# Substitutions in a minibinder against a Suillineae zinc finger protein

The target was a zinc finger FPG/IleRS-type domain-containing protein from Suillineae, possibly just one domain of it.

Target sequence: MANLLKMRSIVLSLLEKARCDKHLKNSLEAEIDIILPNDISTQPYFLQLIEREETFLKTLFIVSDANITAKGSLGTRSFAWSYISTMTIPDTDSDSELAICVRPSSLSKCPRCWTHTREEERNLCGRCEGIIRRAD

Starting binder sequence: GLEAYIELGIEYGQNMRRFAQRPGERARRAGSIAAMREFVMVLELLRQISRDFLRQVEEELEEAEAAAANN

A model of the two together, with the target as the first chain:
């Protein structure tokens, strides 16, 4: 739990930086990438935890989405802005670090839930569309 | 609009409940001081998320109230 609080603190600092630089008004405009190093052969408990709780991370950071990805899988994606920091992975046999990137959401704002999770050609995000269909 | 924060708050409540389930069961089974301390940290995390979200909702309400008063 202490390491999850540390990760949250780092992400919130990056979000505050983006807000101070006027790239961001609301944290829901942002998306987080947690970039794991390629050389991890043993799964430390902290990495198991964040992978298991991947869908909770966006709630933890109050952002539109949070992703766990391997280094190199991101390719050469370009964003209008980004902020990057590192965090030492606890309980490893080396000084392995993960990277934390805060960047603009890649999807459009959903007018119903205000998260940036809508495909541009749709009226609502997939979650909100599902809720409306069930209410019928 | 403000309606979006209602839907997000419901979602956050559901997500926080799911997150706490495993640590809660672990603490109940172990019954140790160490396991209870871990669960208290989970509760503190959820409290911080809720406080930060409430702060954002309150800021949106204040902006909406100010706009209405100027009309």
């Amino acid at each position: 739990m202490a390491n999850l609080l540390k990760m949250r603190s780092i992400v919130l600092s990056l979000l505050e930086k983006a807000r101070c630089d006027k790239h961001l008004k609301n944290s829901l405009e942002a998306e987080i990438d947690i970039i794991l190093p390629n050389d991890i052969s043993t799964q430390p408990y902290f990495l198991q935890l964040i992978e298991r709780e991947e869908t909770f991370l966006k709630t933890l950071f109050i952002v539109s989405d949070a992703n766990i990805t391997a280094k190199g899988s991101l390719g050469t994606r370009s964003f209008a802005w980004s902020y990057i920091s590192t965090m030492t992975i606890p309980d490893t046999d080396s000084d392995s670090e993960l990277a934390i990137c805060v960047r603009p959401s890649s999807l459009s704002k959903c007018p119903r839930c205000w998260t940036h999770t809508r495909e541009e050609e749709r009226n609502l995000c997939g979650r909100c569309e599902g809720i409306i269909r069930r209410a019928d | 609009g403000l309606e979006a924060y209602i839907e997000l708050g419901i979602e956050y409540g559901q997500n926080m409940r799911r997150f706490a389930q495993r640590p809660g069961e672990r603490a109940r089974r172990a019954g140790s001081i160490a396991a209870m301390r871990e669960f208290v940290m989970v509760l503190e995390l959820l409290r911080q998320i809720s406080r930060d979200f409430l702060r954002q909702v309150e800021e949106e309400l204040e902006e909406a109230e100010a706009a209405a008063a100027n009309n």

All structures and changes in binding described here were computed, and none was measured.

## Trial 1: Ala4Met + Leu45Tyr + Gln56Met + Glu60Asp

The starting design was the first template. Its Ala4 packed against target Cys113 and Trp114, and Leu45 against target Leu5 and Leu60. Binder Gln56 hydrogen-bonded to target Ser27, while Glu60 grazed target Asn26.

The combination was predicted to be severely damaging, and no reliable binding pose emerged. A bulky, polar tyrosine may have fitted poorly among the target's leucines, but no substitution could be singled out.

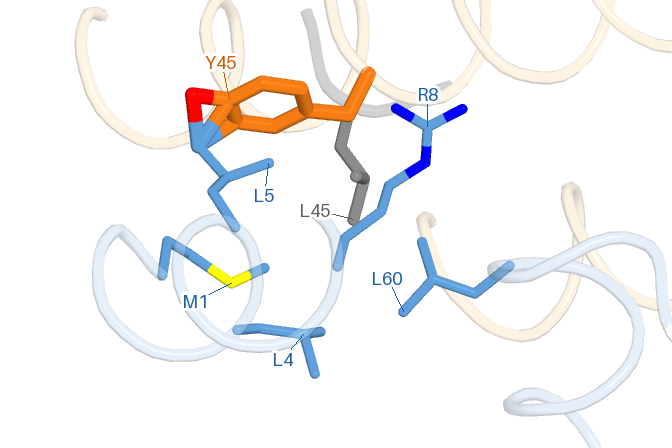
Leu45Tyr near target Leu4, Leu5 and Leu60, with the old side chain gray, the new one orange and target residues blue. Throughout, dashed lines are the polar contacts of just the one model drawn; only those that persist from model to model count as bonds in the text.

## Trial 2: Arg26Met + Asp52Trp

Binder Arg26 lay near the like-charged target Arg52, and binder Asp52 formed a salt bridge with target Arg8.

Predicted binding was much weaker, with the binder's placement uncertain. Any relief from charge repulsion was perhaps outweighed by exchanging the salt bridge for a large, uncharged ring.

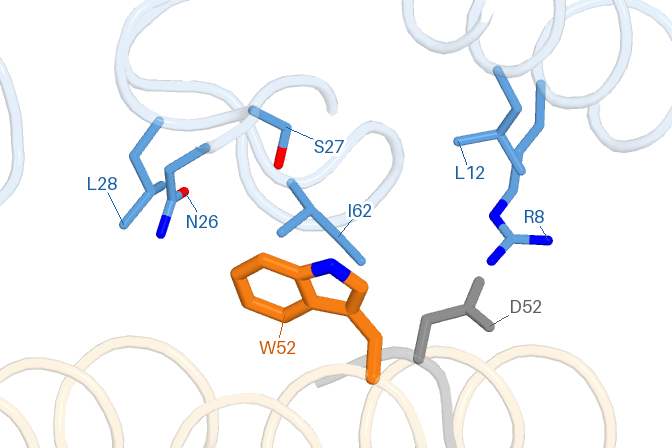
Asp52Trp beside target Arg8, Leu12 and Ile62.

## Trial 3: Leu45Phe + Glu60Phe

Binder Leu45 rested on target Leu5 and Leu60, whereas Glu60 only brushed target Asn26.

This variant was expected to be a far weaker binder and could not be positioned reliably. Phenylalanine lacks tyrosine's hydroxyl, so if position 45 was responsible here and in trial 1, shape probably mattered more than polarity.

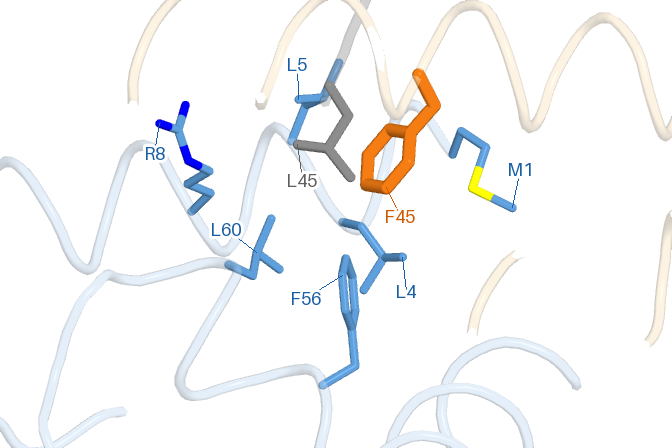
Leu45Phe among target Leu4, Leu5, Phe56 and Leu60.

## Trial 4: Asn15Asp + Met16Leu

In the binder's first helix, Asn15 packed against and hydrogen-bonded to target Thr59. Met16 lightly touched target Phe56 and Thr59.

The modelled interface deteriorated. Yet Asp15 kept the hydrogen bond and gained a salt bridge with target Lys58, and both new residues packed on target Phe56. These contacts did not explain the setback.

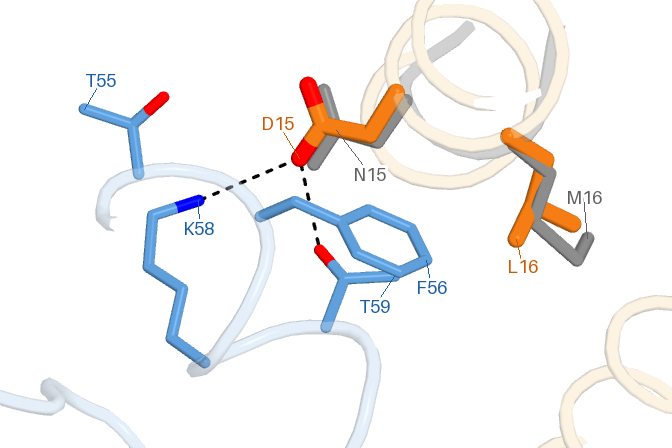
Asn15Asp + Met16Leu beside target Phe56, Lys58 and Thr59.

## Trial 5: Phe19Leu + Met41Trp

Binder Phe19 lay against target Met1, Leu4, Glu53 and Phe56, and binder Met41 against target Met1 and Ala2.

The pair was predicted to destabilize the complex greatly, leaving no trustworthy pose. Leucine may have underfilled the space occupied by the ring, or tryptophan may have crowded the target's N-terminus.

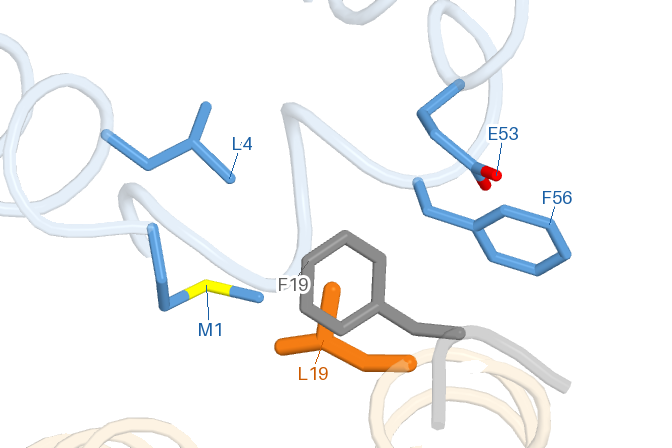
Phe19Leu near target Met1, Leu4, Glu53 and Phe56.

## Trial 6: Leu46Met + Asp52Val

In the second helix, binder Leu46 made slight contact with target Phe56, and Asp52 paired with target Arg8.

Predicted binding was far weaker, and the binding mode was unresolved. Leu46Met was a conservative change at a marginal contact, making the lost charge at position 52 the likelier cause. Valine also favors helices poorly.

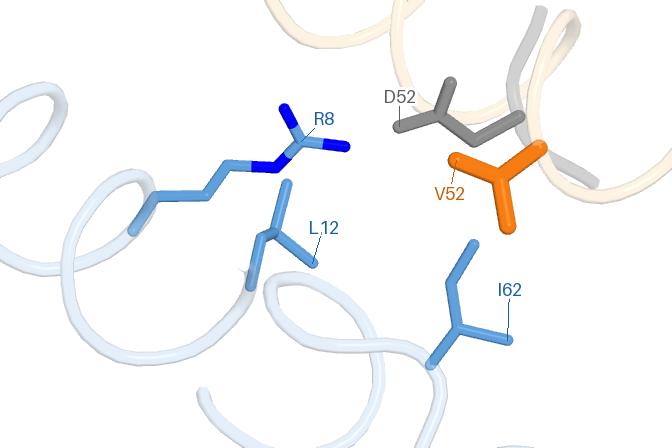
Asp52Val overlaid on the template's pose, near target Arg8, Leu12 and Ile62.

## Trial 7: Glu7Lys + Leu45Ser

Binder Glu7 packed on target Arg112 and formed a salt bridge with it. Binder Leu45 contacted target Leu5 and Leu60.

These substitutions were predicted to be highly damaging, and no dependable complex was obtained. Either could have been responsible: lysine would face a like charge, and serine is too small and polar to replace leucine's packing.

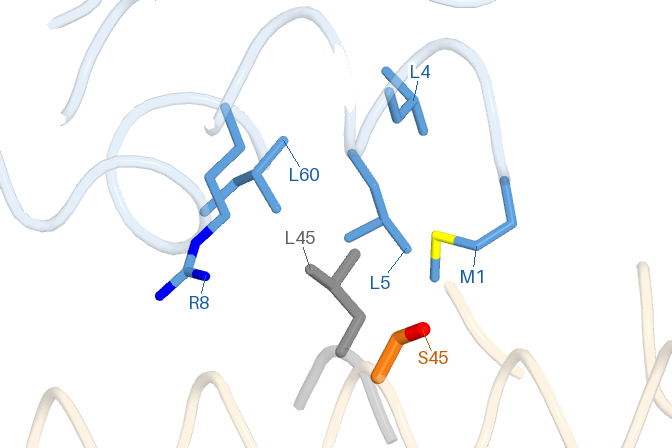
Leu45Ser near target Leu4, Leu5 and Leu60.

## Trial 8: Leu2Arg + Glu11Asp + Leu46Ala + Asp52Asn

Binder Leu2 and Leu46 skimmed target Trp114 and Phe56, respectively. Binder Glu11 formed a salt bridge with target Arg127, as Asp52 did with target Arg8.

A much weaker binder was expected, with no settled pose. Shortening one acid and neutralizing the other may have disrupted both bridges, although removing the leucines could also have loosened the binder's fold.

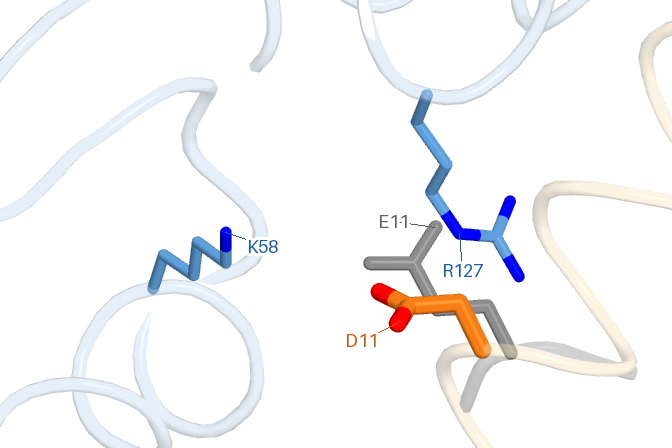
Glu11Asp beside target Lys58 and Arg127.

## Trial 9: Ala4Arg + Glu7Asp

Near the binder's N-terminus, Ala4 touched target Cys113 and Trp114, and Glu7 paired with target Arg112.

The changes were predicted to be advantageous, and this variant became the template. Binder Arg4 packed on target Trp114, but Asp7 had no persistent partner and binder Tyr5 lost its packing on that tryptophan. Arginine can interact favorably with aromatic rings, though the contacts hardly accounted for the gain.

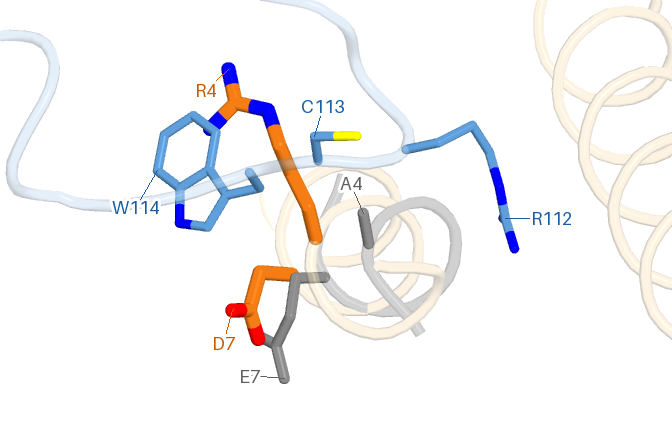
Ala4Arg + Glu7Asp beside target Arg112, Cys113 and Trp114.

## Trial 10: Phe19Asn + Ile49Glu

In the new template, Phe19 packed against target Leu4, Glu53 and Phe56, and Ile49 against target Thr59 and Leu60.

Predicted binding became far weaker, and the pose was indeterminate. Both substitutions introduced polar groups against largely nonpolar surface, where they would probably shed water without finding compensating partners.

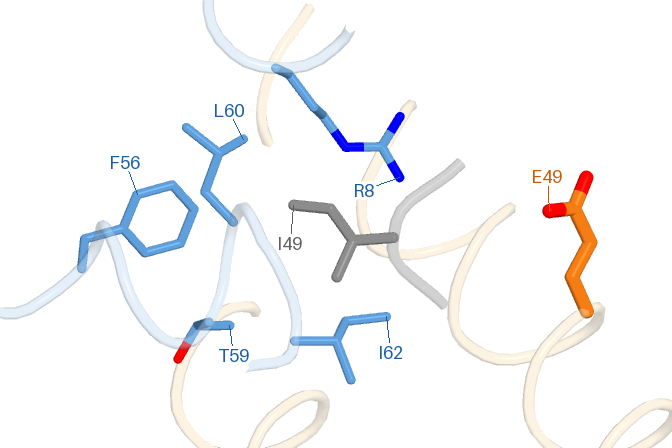
Ile49Glu superimposed on the template's pose, near target Phe56, Thr59, Leu60 and Ile62.

## Trial 11: Arg4Phe + Asn15Asp + Pro23Gln + Gln56Met

Binder Arg4 lay on target Trp114, and Pro23 had no lasting target contact. Binder Asn15 and Gln56 hydrogen-bonded to target Thr59 and Ser27, respectively.

The modelled interface improved, and all four substitutions passed into the template. Binder Phe4 packed on target Cys113, Arg127 and Cys128, and Met56 on target Asn26, Leu28 and Ile62. Binder Asp15 retained the hydrogen bond and touched target Phe56, while Gln23 touched target Met1 and hydrogen-bonded to target Glu53.

Broader nonpolar packing plausibly helped. Asn15Asp and Gln56Met had each appeared in a poorer variant, a reminder that a group's outcome is no verdict on each member.

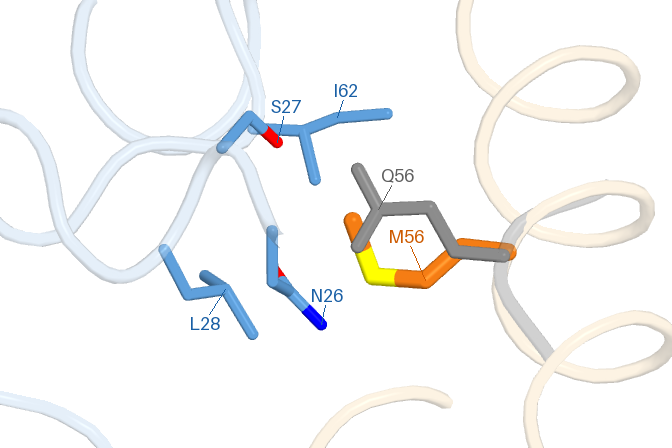
Gln56Met near target Asn26, Ser27, Leu28 and Ile62, with the old binder superimposed on the new pose.

## Trial 12: Asp15Glu + Asp52Leu

Binder Asp15 packed on target Phe56 and Thr59, hydrogen-bonding to the latter. Binder Asp52 still paired with target Arg8.

The variant was expected to be a weaker binder. Its Glu15 kept the packing but lost the hydrogen bond, and Leu52 traded the salt bridge for contact with target Leu12 and Ile62. A pose therefore survived without the bridge, but the added packing apparently fell short of replacing the polar interactions.

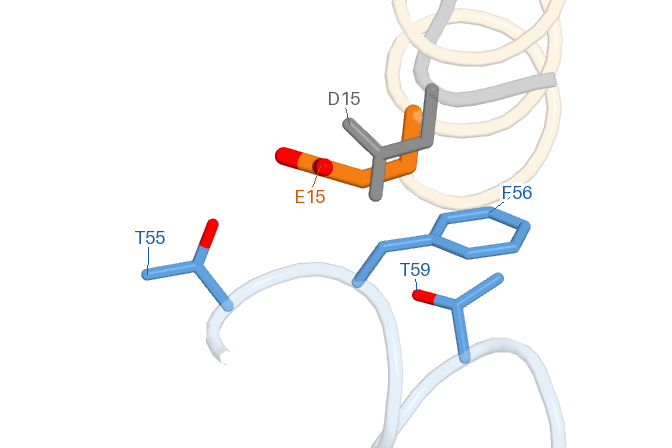
Asp15Glu beside target Thr55, Phe56 and Thr59.

## Trial 13: Phe4Ala + Met56Gln

These substitutions restored two starting residues. Binder Phe4 had packed on target Cys113, Arg127 and Cys128, and Met56 on target Asn26, Leu28 and Ile62.

The reversal was predicted to destabilize the complex. Binder Ala4 returned to target Cys113 and Trp114, and Gln56 to its hydrogen bond with target Ser27. This suggested that at least one of the larger nonpolar contacts was valuable, without showing which.

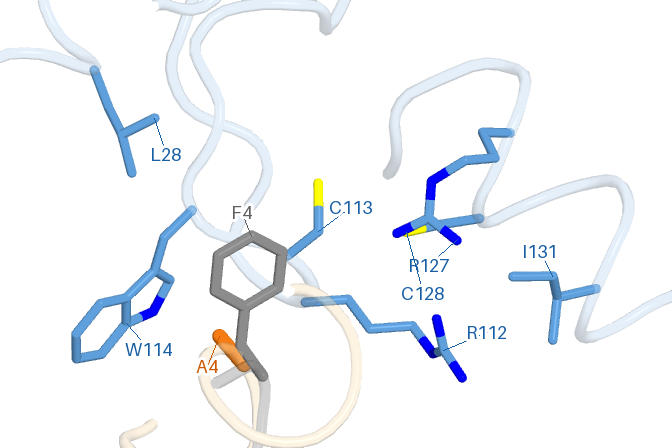
Phe4Ala among target Cys113, Trp114, Arg127 and Cys128.

## Trial 14: Glu38Ala + Leu45Ile + Ile49Val + Met56Ala

All four sites lay on the binder's second helix. Glu38 hydrogen-bonded to the backbone of target Met1, and Leu45 packed on target Leu4, Leu5 and Leu60. Ile49 contacted target Phe56 and Leu60, and Met56 reached target Asn26, Leu28 and Ile62.

The modelled interface deteriorated sharply. Binder Ala38 scarcely reached target Met1, Ile45 exchanged target Leu60 for Met1, and Val49 exchanged target Phe56 for Thr59. Binder Ala56 made only a backbone hydrogen bond with target Asn26. Trimming and reshaping so many side chains probably spoiled the helix's fit.

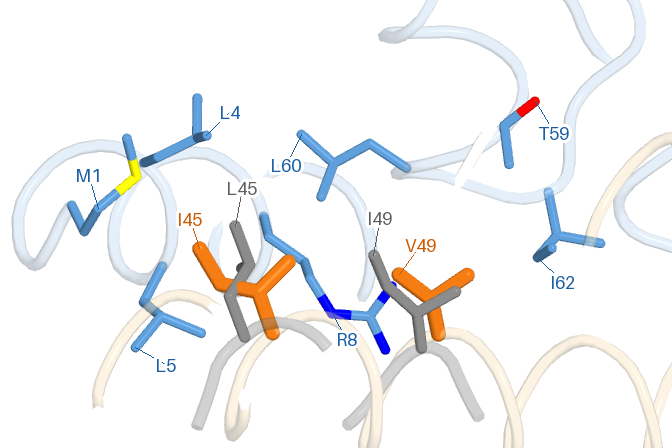
Leu45Ile + Ile49Val near target Leu4, Leu5, Thr59 and Leu60.

## Trial 15: Phe4Trp + Asp15Tyr + Ile49Glu + Asp52Ile

Binder Phe4 sat against target Cys113, Arg127 and Cys128, and Asp15 hydrogen-bonded to target Thr59. Binder Ile49 packed on target Phe56 and Leu60, while Asp52 paired with target Arg8.

Predicted binding was much weaker, with no credible arrangement of the two chains. Placing a charge on nonpolar surface while removing one beside an arginine probably mismatched both sites, and the larger rings may have added crowding.

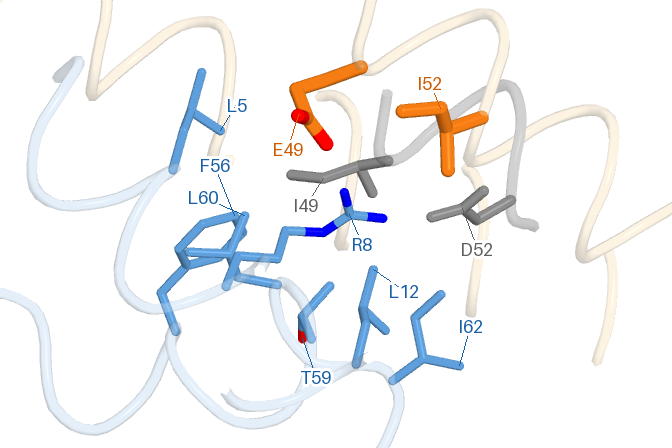
Ile49Glu + Asp52Ile near target Arg8, Phe56, Leu60 and Ile62.

## Trial 16: Val42Phe + Glu60Lys

Binder Val42 packed against target Met1, and Glu60 made only glancing contact with target Asn26.

This pair was predicted to stabilize the complex and was carried into the template. Binder Phe42 reached target Leu49, while Lys60 stayed peripheral, near target Asn26 and Trp114. Binder Glu38 gained packing and a hydrogen bond with target Tyr45, and Glu44 touched target Leu5. The ring's reach into nonpolar surface was the likelier benefit, although it was not tested alone.

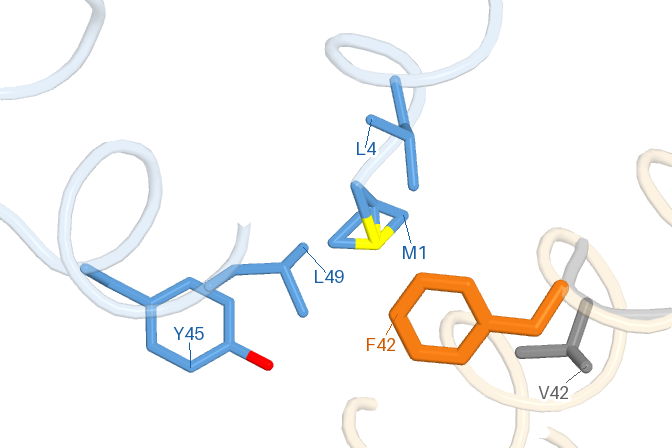
Val42Phe among target Met1, Leu4, Tyr45 and Leu49.

## Trial 17: Asp15Val + Arg22Leu + Arg26Tyr + Gln48Phe

Binder Asp15 and Gln48 hydrogen-bonded to target Thr59 and Arg8, respectively. Binder Arg22 formed a salt bridge with target Glu53, and Arg26 rested against target Arg52 despite their shared charge.

The set was predicted to be very damaging, and the binder could not be placed with confidence. The new side chains were largely nonpolar and probably left several of the target's polar groups without partners.

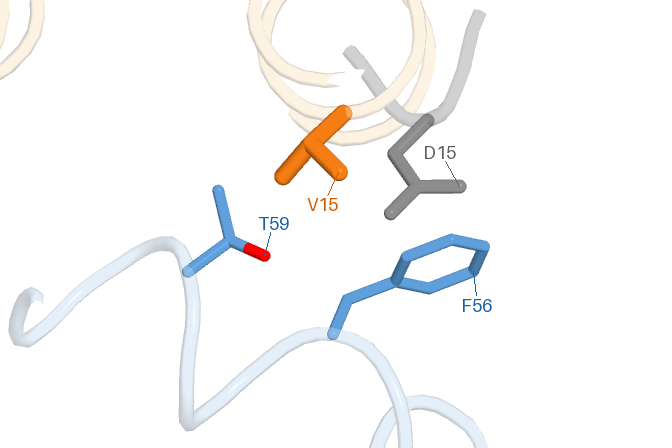
Asp15Val beside target Phe56 and Thr59.

## Trial 18: Glu3Asp + Ile49Ala

Binder Glu3 formed a salt bridge with target Arg112, and Ile49 nestled among target Phe56, Thr59, Leu60 and Ile62.

A weaker binder was expected. Its Asp3 made no sustained contact, and Ala49 only skimmed target Arg8, Leu60 and Ile62. Because binder Asp7 took over the bridge to target Arg112, the lost packing at position 49 seemed the more probable cause.

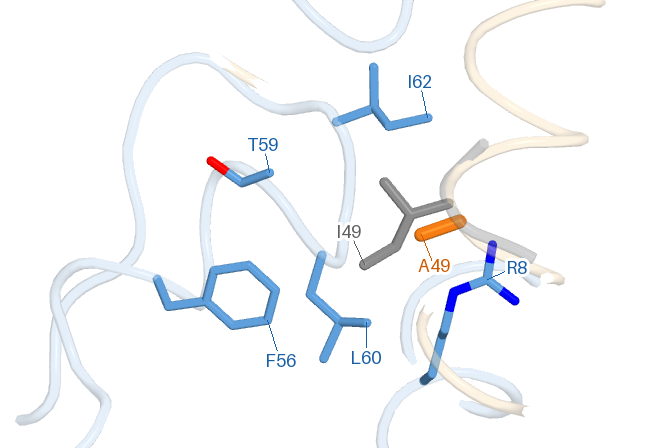
Ile49Ala near target Phe56, Thr59, Leu60 and Ile62.

## Trial 19: Arg22Lys + Glu38Met

Binder Arg22 paired with target Glu53. Binder Glu38 packed on target Met1 and Tyr45 and hydrogen-bonded to the tyrosine.

Predicted binding was far weaker. Binder Lys22 preserved the salt bridge, whereas Met38 retained only packing on target Tyr45, and binder Glu44 left target Leu5. The missing hydrogen bond may have contributed, but these modest changes did not fully explain so large a loss.

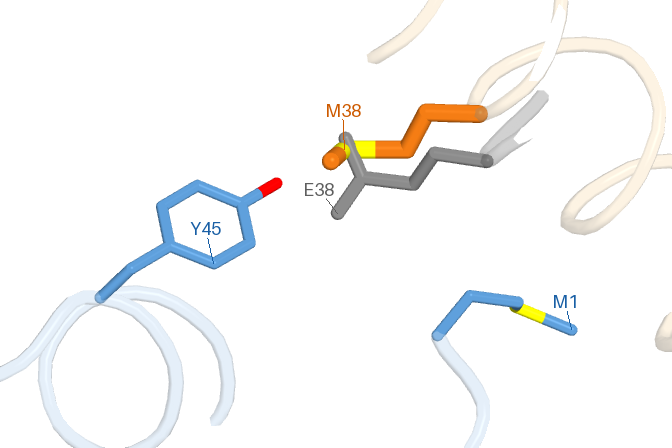
Glu38Met beside target Met1 and Tyr45.

## The resulting design and what the target wants

The best design was the template from trial 16. Relative to the start, it carried Ala4Phe + Glu7Asp + Asn15Asp + Pro23Gln + Val42Phe + Gln56Met + Glu60Lys. Its interface was modelled confidently, and its predicted binding was much stronger.

Final binder sequence: GLEFYIDLGIEYGQDMRRFAQRQGERARRAGSIAAMREFVMFLELLRQISRDFLRMVEEKLEEAEAAAANN

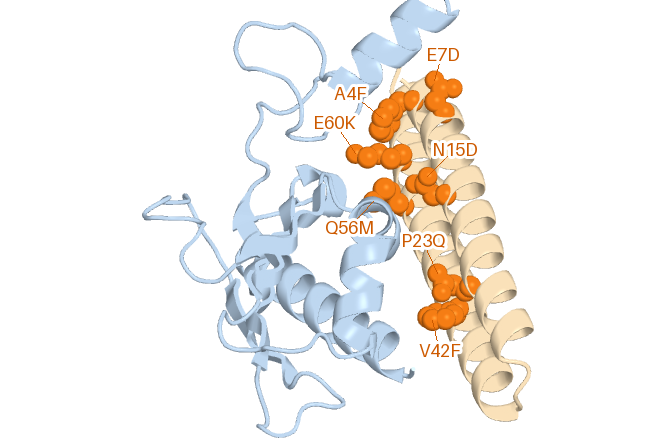
The whole final complex, with the target pale blue, the binder pale orange and side chains that differ from the start as orange spheres.

Substitutions always came in groups, so preferences at single positions remained inferences. The predictions favored a closely fitted nonpolar center: binder Leu45 against target Leu4, Leu5 and Leu60, Ile49 against target Phe56, Thr59, Leu60 and Ile62, and Phe19 against target Phe56. Farther out, they favored sizable hydrophobic side chains, with binder Phe4 by target Cys113 and Cys128, Phe42 on target Leu49, and Met56 on target Leu28 and Ile62.

Around this packing, the predictions favored matched polar partners. These included an acid at binder position 52 and glutamine at 48 for target Arg8, a short hydrogen-bonding residue at 15 for target Thr59, and glutamate at 38 for target Tyr45. The final model also paired binder Glu3, Glu11 and Arg22 with target Arg112, Arg127 and Glu53, respectively.

The predictions argued against resizing or reshaping binder Leu45, shrinking Phe19 or Ile49, putting polar groups at any of these central positions, and removing the charge of Asp52 opposite target Arg8.